# Designing a minibinder for a Colwellia GNAT acetyltransferase

The target is a GNAT family N-acetyltransferase from an unclassified Colwellia.

Target sequence: MSSTMIIRRYKDDDFEQLAEIYNTAHPDEFYREEGQFSLLPWTEDKHILALLDSSDVYVYEDGAILGFCGYLGRKINWLFVEPNARGKGVAAKLLSYIVPKLPSNAFLFVLKSNVRAIALYEKFGFVAQQEFMIDFQGRNIMLTKMIIKNLSSA

Starting binder: MSELEKSMEELQEYQENLFKKAAKILGIKKKVKVPKVTKKSIKNSPKYEAAFKKAFREFLKNQKVSFSMTIMIQAEVSEKLQEAKELLKKE

The predicted pose of the binder on its target:
């Protein structure tokens, strides 16, 4: 079986596959947080649906869609990998694809407890800039803002 | 008007605009009363942030809370507040 992976722009027909990836991967961001969270599915999150129409979204496809990422201007909003496809470098390949496309001072927010995601972003040159305590569903969650300075932007 | 006073007015307006944006996305028709931004409230910023979070919670009462929207509103307001705090230290 030959590997014919591509990274390509999101198409509206991909919507349900992205929803499945998000719904299964998003809860894993919270595994180190105490308590239970009622997380909105992709299809029910009105803020995500509004962002999707305005964002640059790319999918990693190798037979099926195995991951996706997206950004709006300088802000990366999504980097998600199908749980059964983890360990194959999908997230790193998606970042390799989009980081050169980002403007200077591109940034993201990540749970401070999500040490694996933070380590991945650090490999691509993101550094922690600021931390925020937010209140989500009555619980305090620490977020880290990470920023990358892109010397080749013009 | 001083640089601090301009920053404080911008924070006040910024909070109001974020809640308007959230209201439009969620279809919420009620108005929210955001905490007033003053030198006193910036100096005691944990108390200001607690009041802001209470206003946000009341605004979203009976709504399922989006994590992405929570980040947008709370993190961005916290950044603006930190900028005002830095300016206050220079006075």
């Amino acid at each position: 079986m030959s590997s014919t992976m591509i990274i390509r722009r999101y198409k509206d027909d991909d919507f349900e596959q992205l929803a499945e990836i998000y719904n299964t991967a998003h809860p894993d961001e919270f595994y180190r947080e105490e308590g239970q969270f009622s997380l909105l599915p992709w299809t029910e999150d009105k803020h995500i649906l509004a962002l999707l129409d305005s964002s640059d979204v790319y999918v990693y496809e190798d037979g099926a869609i195995l991951g996706f990422c997206g950004y709006l201007g300088r802000k990366i909003n999504w980097l998600f990998v199908e749980p059964n496809a983890r360990g194959k470098g999908v997230a790193a390949k998606l970042l390799s694809y989009i980081v050169p496309k980002l403007p200077s001072n591109a940034f993201l927010f990540v749970l401070k407890s999500n040490v694996r995601a933070i380590a991945l972003y650090e490999k691509f040159g993101f550094v922690a800039q600021q931390e925020f305590m937010i209140d989500f569903q009555g619980r305090n969650i620490m977020l880290t803002k990470m920023i990358i300075k892109n010397l080749s932007s013009a | 008007m001083s640089e601090l006073e301009k920053s404080m007015e911008e924070l006040q307006e910024y909070q109001e605009n974020l809640f308007k944006k959230a209201a439009k996305i969620l279809g919420i028709k009620k108005k929210v009363k955001v905490p007033k931004v003053t030198k006193k409230s910036i100096k005691n910023s944990p108390k200001y942030e607690a009041a802001f979070k209470k206003a946000f919670r009341e605004f979203l009462k009976n709504q399922k809370v989006s994590f992405s929207m929570t980040i947008m509103i709370q993190a961005e307001v916290s950044e603006k507040l930190q900028e005002a705090k830095e300016l206050l230290k220079k006075e």

None of these binders has been made or tested; all structures and outcomes are computed predictions.

## Trial 1

Q: Binder Lys53, in helix 3, hydrogen-bonds to the backbone of target Met133 and touches Asp135. In helix 4, Ile71 rests on target Phe109 and Leu143, and Ala75 on Phe109 and Phe132. Would you expect the replacements K53H, I71F and A75L to destabilise the complex?

A: Yes, it is predicted to be less stable, so the starting design remains the incumbent. His53 loses the hydrogen bond, while Phe71 and Leu75 find no new partners. Their bulk may crowd the target's strands.

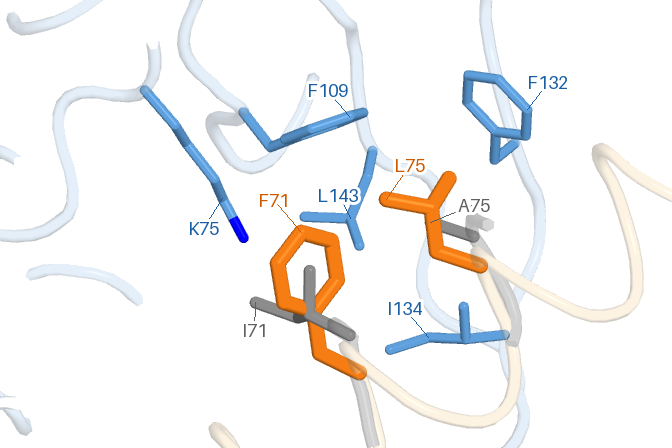
A75L and I71F near target Phe109, Phe132 and Leu143, with old side chains gray, new ones orange and target residues blue. Only one of the repeated predictions is pictured each time, with dashes for its possible hydrogen bonds; the text counts only contacts that most of the models share.

## Trial 2

Q: Binder Glu79, in helix 4, touches target Phe132 and forms a salt bridge with Lys145. Does E79D loosen the binder's hold?

A: No, the predicted hold is about the same, and the incumbent stays. Aspartate keeps both partners, so a shorter acid apparently reaches far enough.

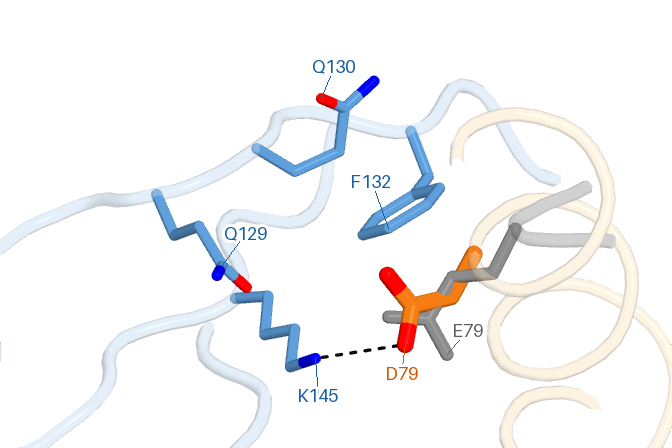
E79D beside target Phe132 and Lys145.

## Trial 3

Q: Binder Ile25, in helix 1, lies against target Lys46 and His47. Tell me whether I25Q affects binding.

A: It seems to: predicted binding weakens, and the replacement is dropped. Gln25 only grazes those residues, and binder Met69 loses its backbone hydrogen bond to target His47. A flexible polar chain probably fits here less snugly than a branched one.

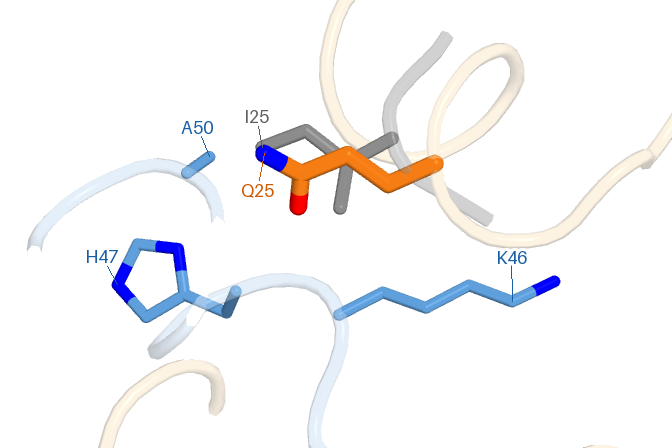
I25Q beside target Lys46, His47 and Ala50.

## Trial 4

Q: Binder loop residue Ser66 hydrogen-bonds to target Asp45. In helix 4, Phe67 nestles among target His26, Phe30, Leu111, Ile134 and Phe136, and Ser68 hydrogen-bonds to His47. After S66E, F67A and S68R, how well does the binder bind?

A: Far less well, by prediction, so the incumbent stays. No reliable bound arrangement emerges. Removing a well-enclosed ring and placing an acid near target Asp45 are both plausible causes.

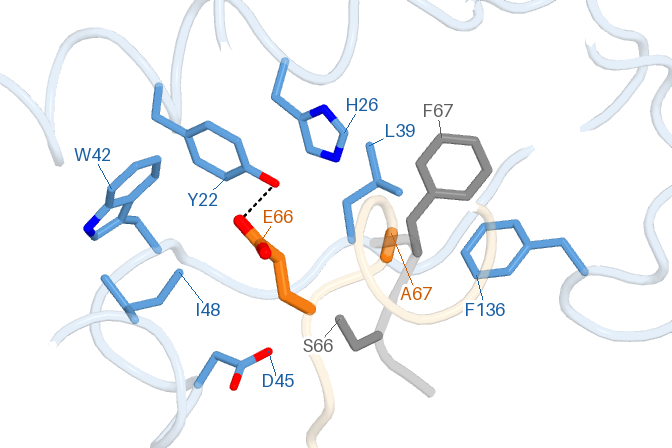
S66E and F67A with target His26, Asp45 and Phe136.

## Trial 5

Q: Binder Lys85, late in helix 4, has no lasting contact with the target. Would you expect K85L to destabilise the complex?

A: No, it is predicted to be more stable, and this design becomes the incumbent. Leu85 also makes no steady contact, although distant binder Leu26 gains a backbone hydrogen bond to target Lys46. Any benefit is presumably indirect.

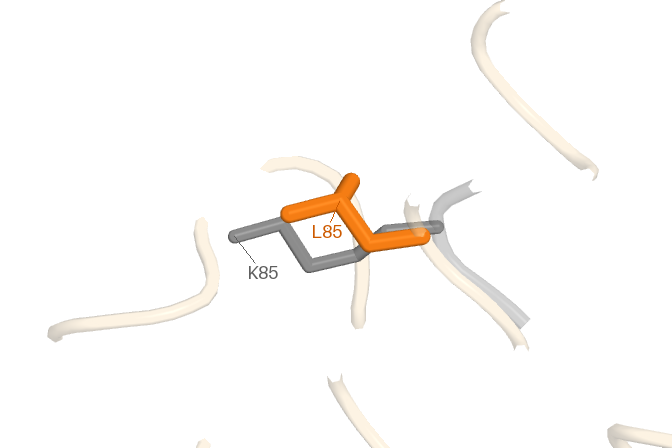
K85L, with no target residue near enough to draw.

## Trial 6

Q: In the binder's loop, Val65 touches target Phe136 and Ser66 bonds to Asp45, while Ile71 in helix 4 meets target Phe109 and Leu143. Do V65L, S66R and I71W reduce the hold?

A: Yes, the predicted hold is greatly reduced, and all three are dropped. The binder has no dependable modelled position. Tryptophan may be too large for its site, though the loop replacements could also be responsible.

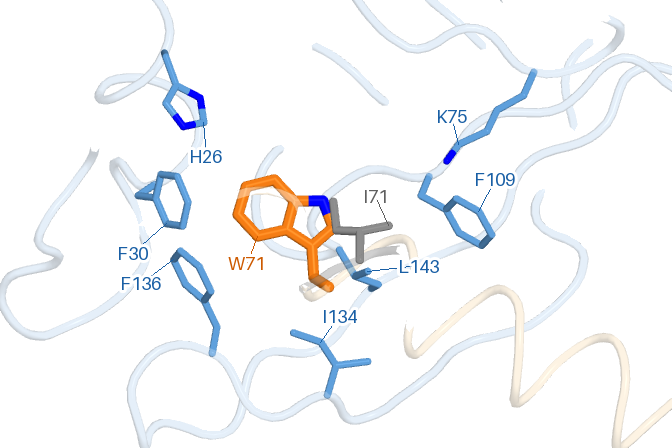
I71W among target Phe109, Ile134, Phe136 and Leu143.

## Trial 7

Q: Binder Lys53 bonds to target Met133's backbone, Ala75 touches target Phe109 and Phe132, and Glu79 pairs with target Lys145. Tell me whether K53M, A75M and E79L affect binding.

A: They seem to: predicted binding weakens sharply, and the incumbent stays. Met53 loses steady contact, Leu79 keeps only target Phe132, and Met75 adds no partners. Lost polar links and crowding at 75 may both contribute.

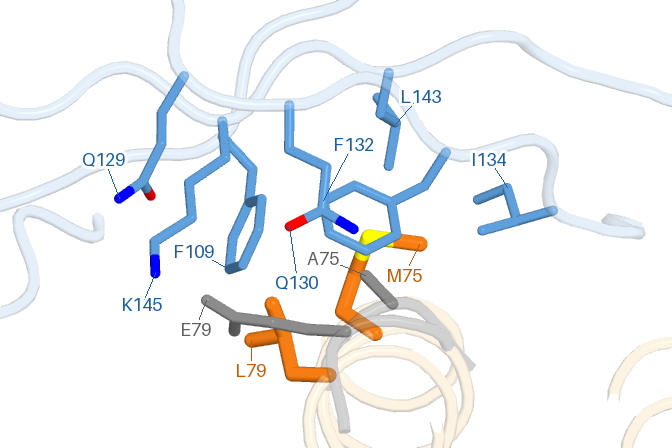
A75M and E79L near target Phe109, Phe132 and Lys145.

## Trial 8

Q: Binder Val65 touches target Phe136. In helix 4, Gln74 lies on target Ile134 and bonds to Asp135's backbone, and Ala75 meets target Phe109 and Phe132. After V65I, Q74R and A75H, how well does the binder bind?

A: The prediction is much poorer, so none is kept. Arg74 bonds to target Met133's backbone instead, and binder Lys53 loses its own bond there. His75 gains a hydrogen bond to target Lys145, while Ile65 makes only glancing contact. The larger side chains may unseat helix 4 despite their new contacts.

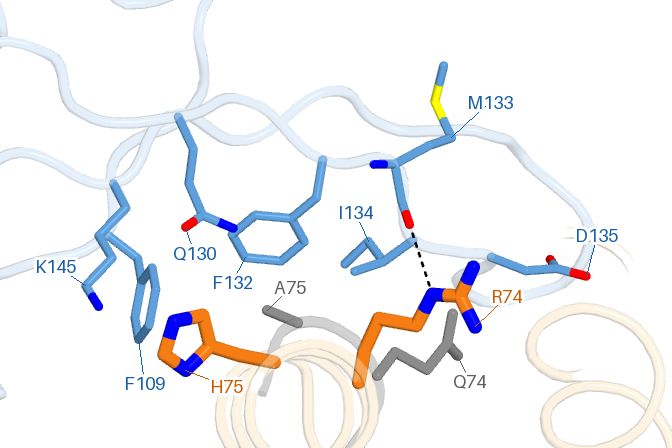
A75H and Q74R near target Phe132, Met133, Asp135 and Lys145.

## Trial 9

Q: Binder Leu26, in helix 1, hydrogen-bonds through its backbone to target Lys46. Would you expect L26A to destabilise the complex?

A: Yes, the predicted complex is far less stable, and leucine stays. Ala26 scarcely reaches target Lys46. Alanine has the same backbone, so leucine's side chain probably helps hold this part of the binder in place.

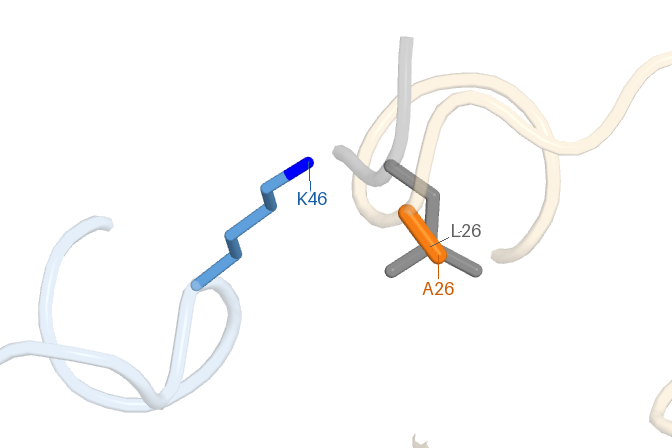
L26A beside target Lys46.

## Trial 10

Q: Binder Arg57, in helix 3, forms a salt bridge with target Asp135. Ser68 and Met72, in helix 4, both touch target His47, the serine through a hydrogen bond. Do R57Y, S68R and M72Q loosen the hold?

A: No, the predicted hold is little changed, and the incumbent stays. Tyr57 loses contact, but Arg68 pairs with target Glu29 and bonds to Asn77's backbone, while Gln72 bonds to target His47. These gains may offset the lost bridge and several hydrogen bonds lost elsewhere.

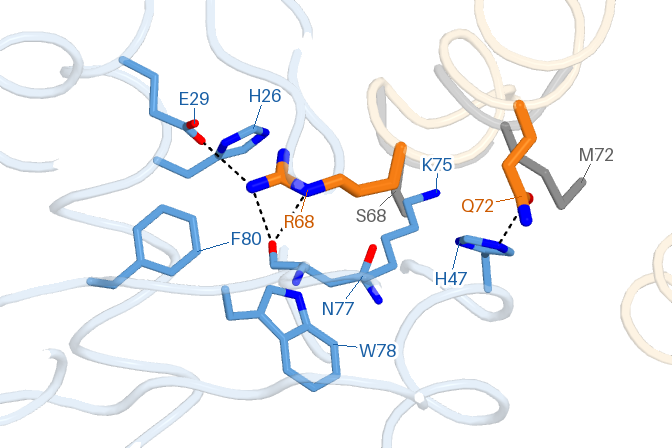
S68R and M72Q near target Glu29, His47 and Asn77.

## Trial 11

Q: Early in helix 4, binder Ser68 and Met69 hydrogen-bond to target His47, and Thr70 touches target Phe136. Tell me whether S68D, M69D and T70A affect binding.

A: They seem to: predicted binding is much weaker, and all are dropped. The same partners remain in contact, but Asp68 sits close to target Asp45. Repulsion between the acids is a likely contributor.

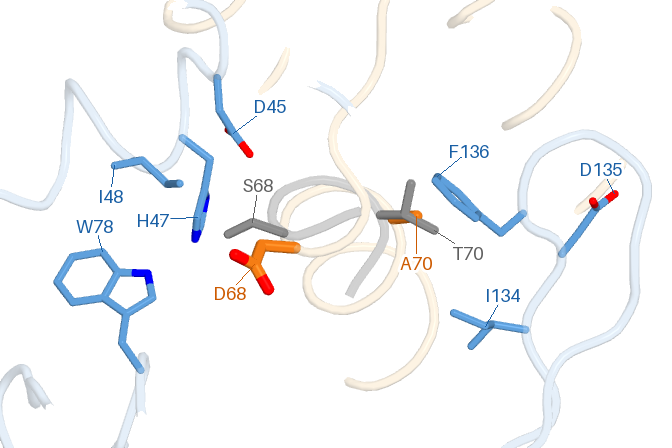
S68D and T70A near target Asp45, His47 and Phe136.

## Trial 12

Q: Binder Ile25 touches target Lys46 and His47, Thr70 touches target Phe136, and Ala75 meets target Phe109 and Phe132. After I25V, T70I and A75G, how well does the binder bind?

A: Far less well in the prediction, so the incumbent stays. Val25 loses target His47, Gly75 hardly meets the strands, and Ile70 adds target Ile134. Thinner packing at two sites might matter, but no single replacement can be blamed.

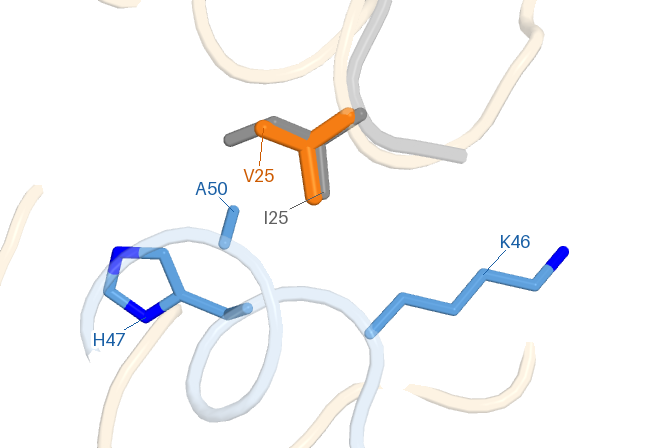
I25V beside target Lys46, His47 and Ala50.

## Trial 13

Q: Binder Ile71 rests on target Phe109 and Leu143. Would you expect I71V to destabilise the complex?

A: No, predicted stability is about the same, and the incumbent stays. Valine keeps both contacts, suggesting that a smaller branched side chain covers this hydrophobic patch adequately.

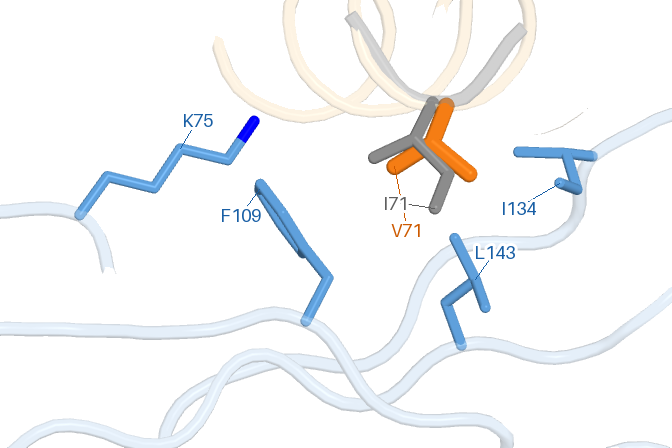
I71V beside target Phe109 and Leu143.

## Trial 14

Q: Binder Tyr14, in helix 1, has no steady target contact, Ser66 bonds to target Asp45, and Ile71 meets target Phe109 and Leu143. Do Y14L, S66G and I71V reduce the hold?

A: No, the predicted hold is firmer, and all three join K85L in the new incumbent. Leu14 makes no steady contact, Gly66 gives up the hydrogen bond, and Val71 keeps its partners. The contacts do not explain the gain. Since I71V alone was neutral, a relaxed loop or altered packing within the binder may be responsible.

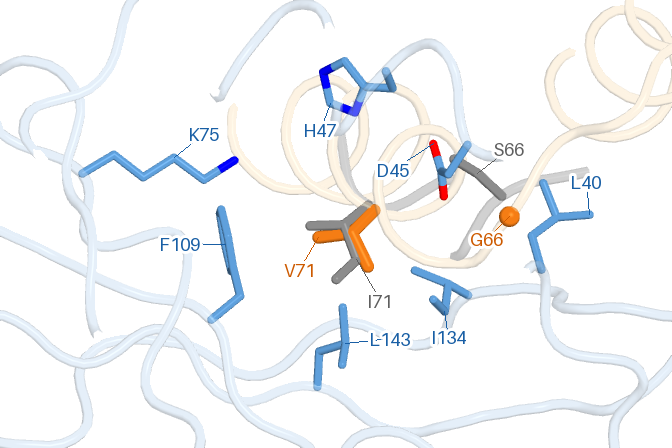
I71V and S66G near target Leu40, Asp45, Phe109 and Leu143.

## Trial 15

Q: Binder Glu79 touches target Phe132 and forms a salt bridge with Lys145. Tell me whether E79M affects binding.

A: It doesn't appear to in the prediction, and the incumbent stays. Met79 lies against target Phe109 and Lys145, so nonpolar contact may compensate for the lost bridge.

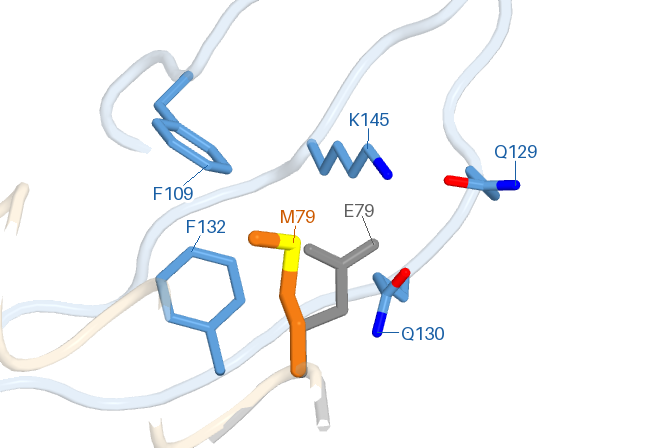
E79M near target Phe109, Phe132 and Lys145.

## Trial 16

Q: Binder Ile25 now touches target Lys46, His47 and Ala50. After I25T, how well does the binder bind?

A: It is expected to bind about as well, and isoleucine stays. Thr25 loses target Ala50 but keeps the other two. Its branched shape may preserve packing that glutamine could not.

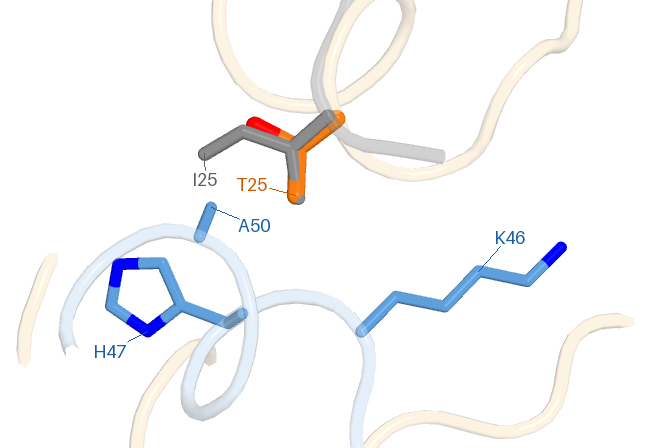
I25T beside target Lys46, His47 and Ala50.

## Trial 17

Q: Binder Thr70 touches target Phe136, Ala75 touches target Phe109, and Glu79 meets target Phe132 and Lys145. Would you expect T70V, A75G and E79D to destabilise the complex?

A: No, predicted stability is similar, and the incumbent stays. Val70 keeps its partner and Asp79 keeps the salt bridge, while Gly75 only brushes the strands. Glycine is apparently tolerable here, so it is unlikely to explain Trial 12 by itself.

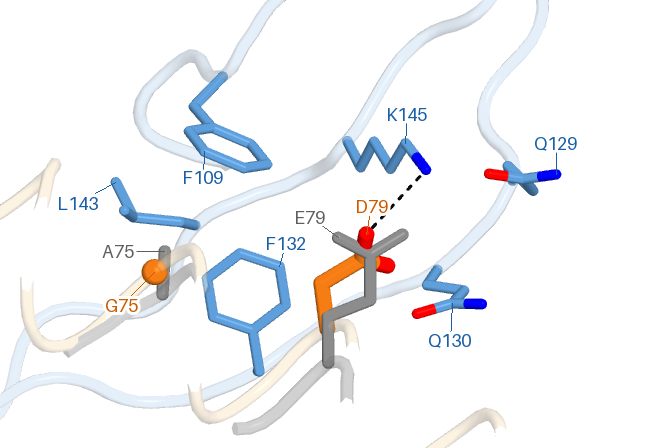
E79D and A75G near target Phe109, Phe132 and Lys145.

## Trial 18

Q: Binder Val65 grazes target Leu40, Phe67 sits among target His26, Phe30, Leu111, Ile134 and Phe136, and Gln74 bonds to target Asp135's backbone. Do V65M, F67Y and Q74R loosen the hold?

A: Yes, the predicted hold is reduced, and none is kept. Met65 reaches target Phe136, but Tyr67 loses target Leu111 and Ile134, and Arg74 lacks the hydrogen bond. A hydroxyl may suit this largely hydrophobic pocket poorly, though the lost bond could matter too.

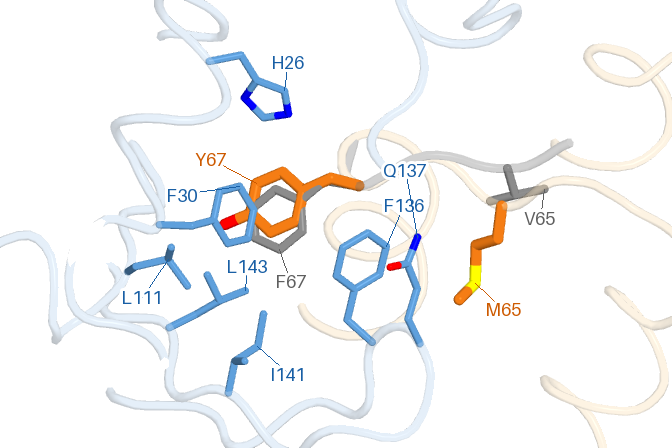
F67Y and V65M near target His26, Phe30, Leu111 and Phe136.

## What this target wants from a binder

The best design comes from Trial 14 and carries Y14L, S66G, I71V and K85L. It is predicted to bind far better than the start, with a confidently modelled interface.

Final sequence: MSELEKSMEELQELQENLFKKAAKILGIKKKVKVPKVTKKSIKNSPKYEAAFKKAFREFLKNQKVGFSMTVMIQAEVSEKLQEALELLKKE

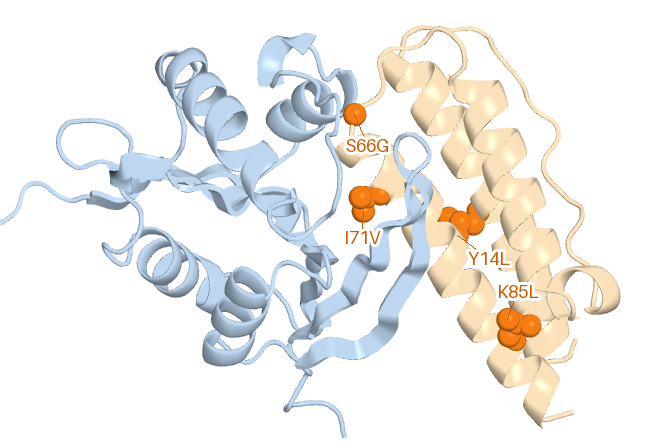
The final complex, with the target pale blue, the binder pale orange and side chains that differ from the start as orange spheres.

The predictions favor a helix 4 that fits closely against the target's hydrophobic surface: phenylalanine at binder position 67, valine or isoleucine at 71, and a small residue at 75. They also favor keeping binder Lys53 and Gln74, which hydrogen-bond to the backbone of target Met133 and Asp135. Position 79 accepts either acid or methionine.

Around target Lys46 and His47, they favor leucine at binder position 26, isoleucine or threonine at 25, and the hydrogen bonds from Ser68 and Met69. Leu14, Gly66 and Leu85 accompany predicted gains despite having little or no target contact.

The predictions argue against alanine at 26 and glutamine at 25, each tested alone. Less certainly, because these came in combinations, they argue against bulk at 71 or 75, replacing Phe67, arginine at 74, and acids near target Asp45.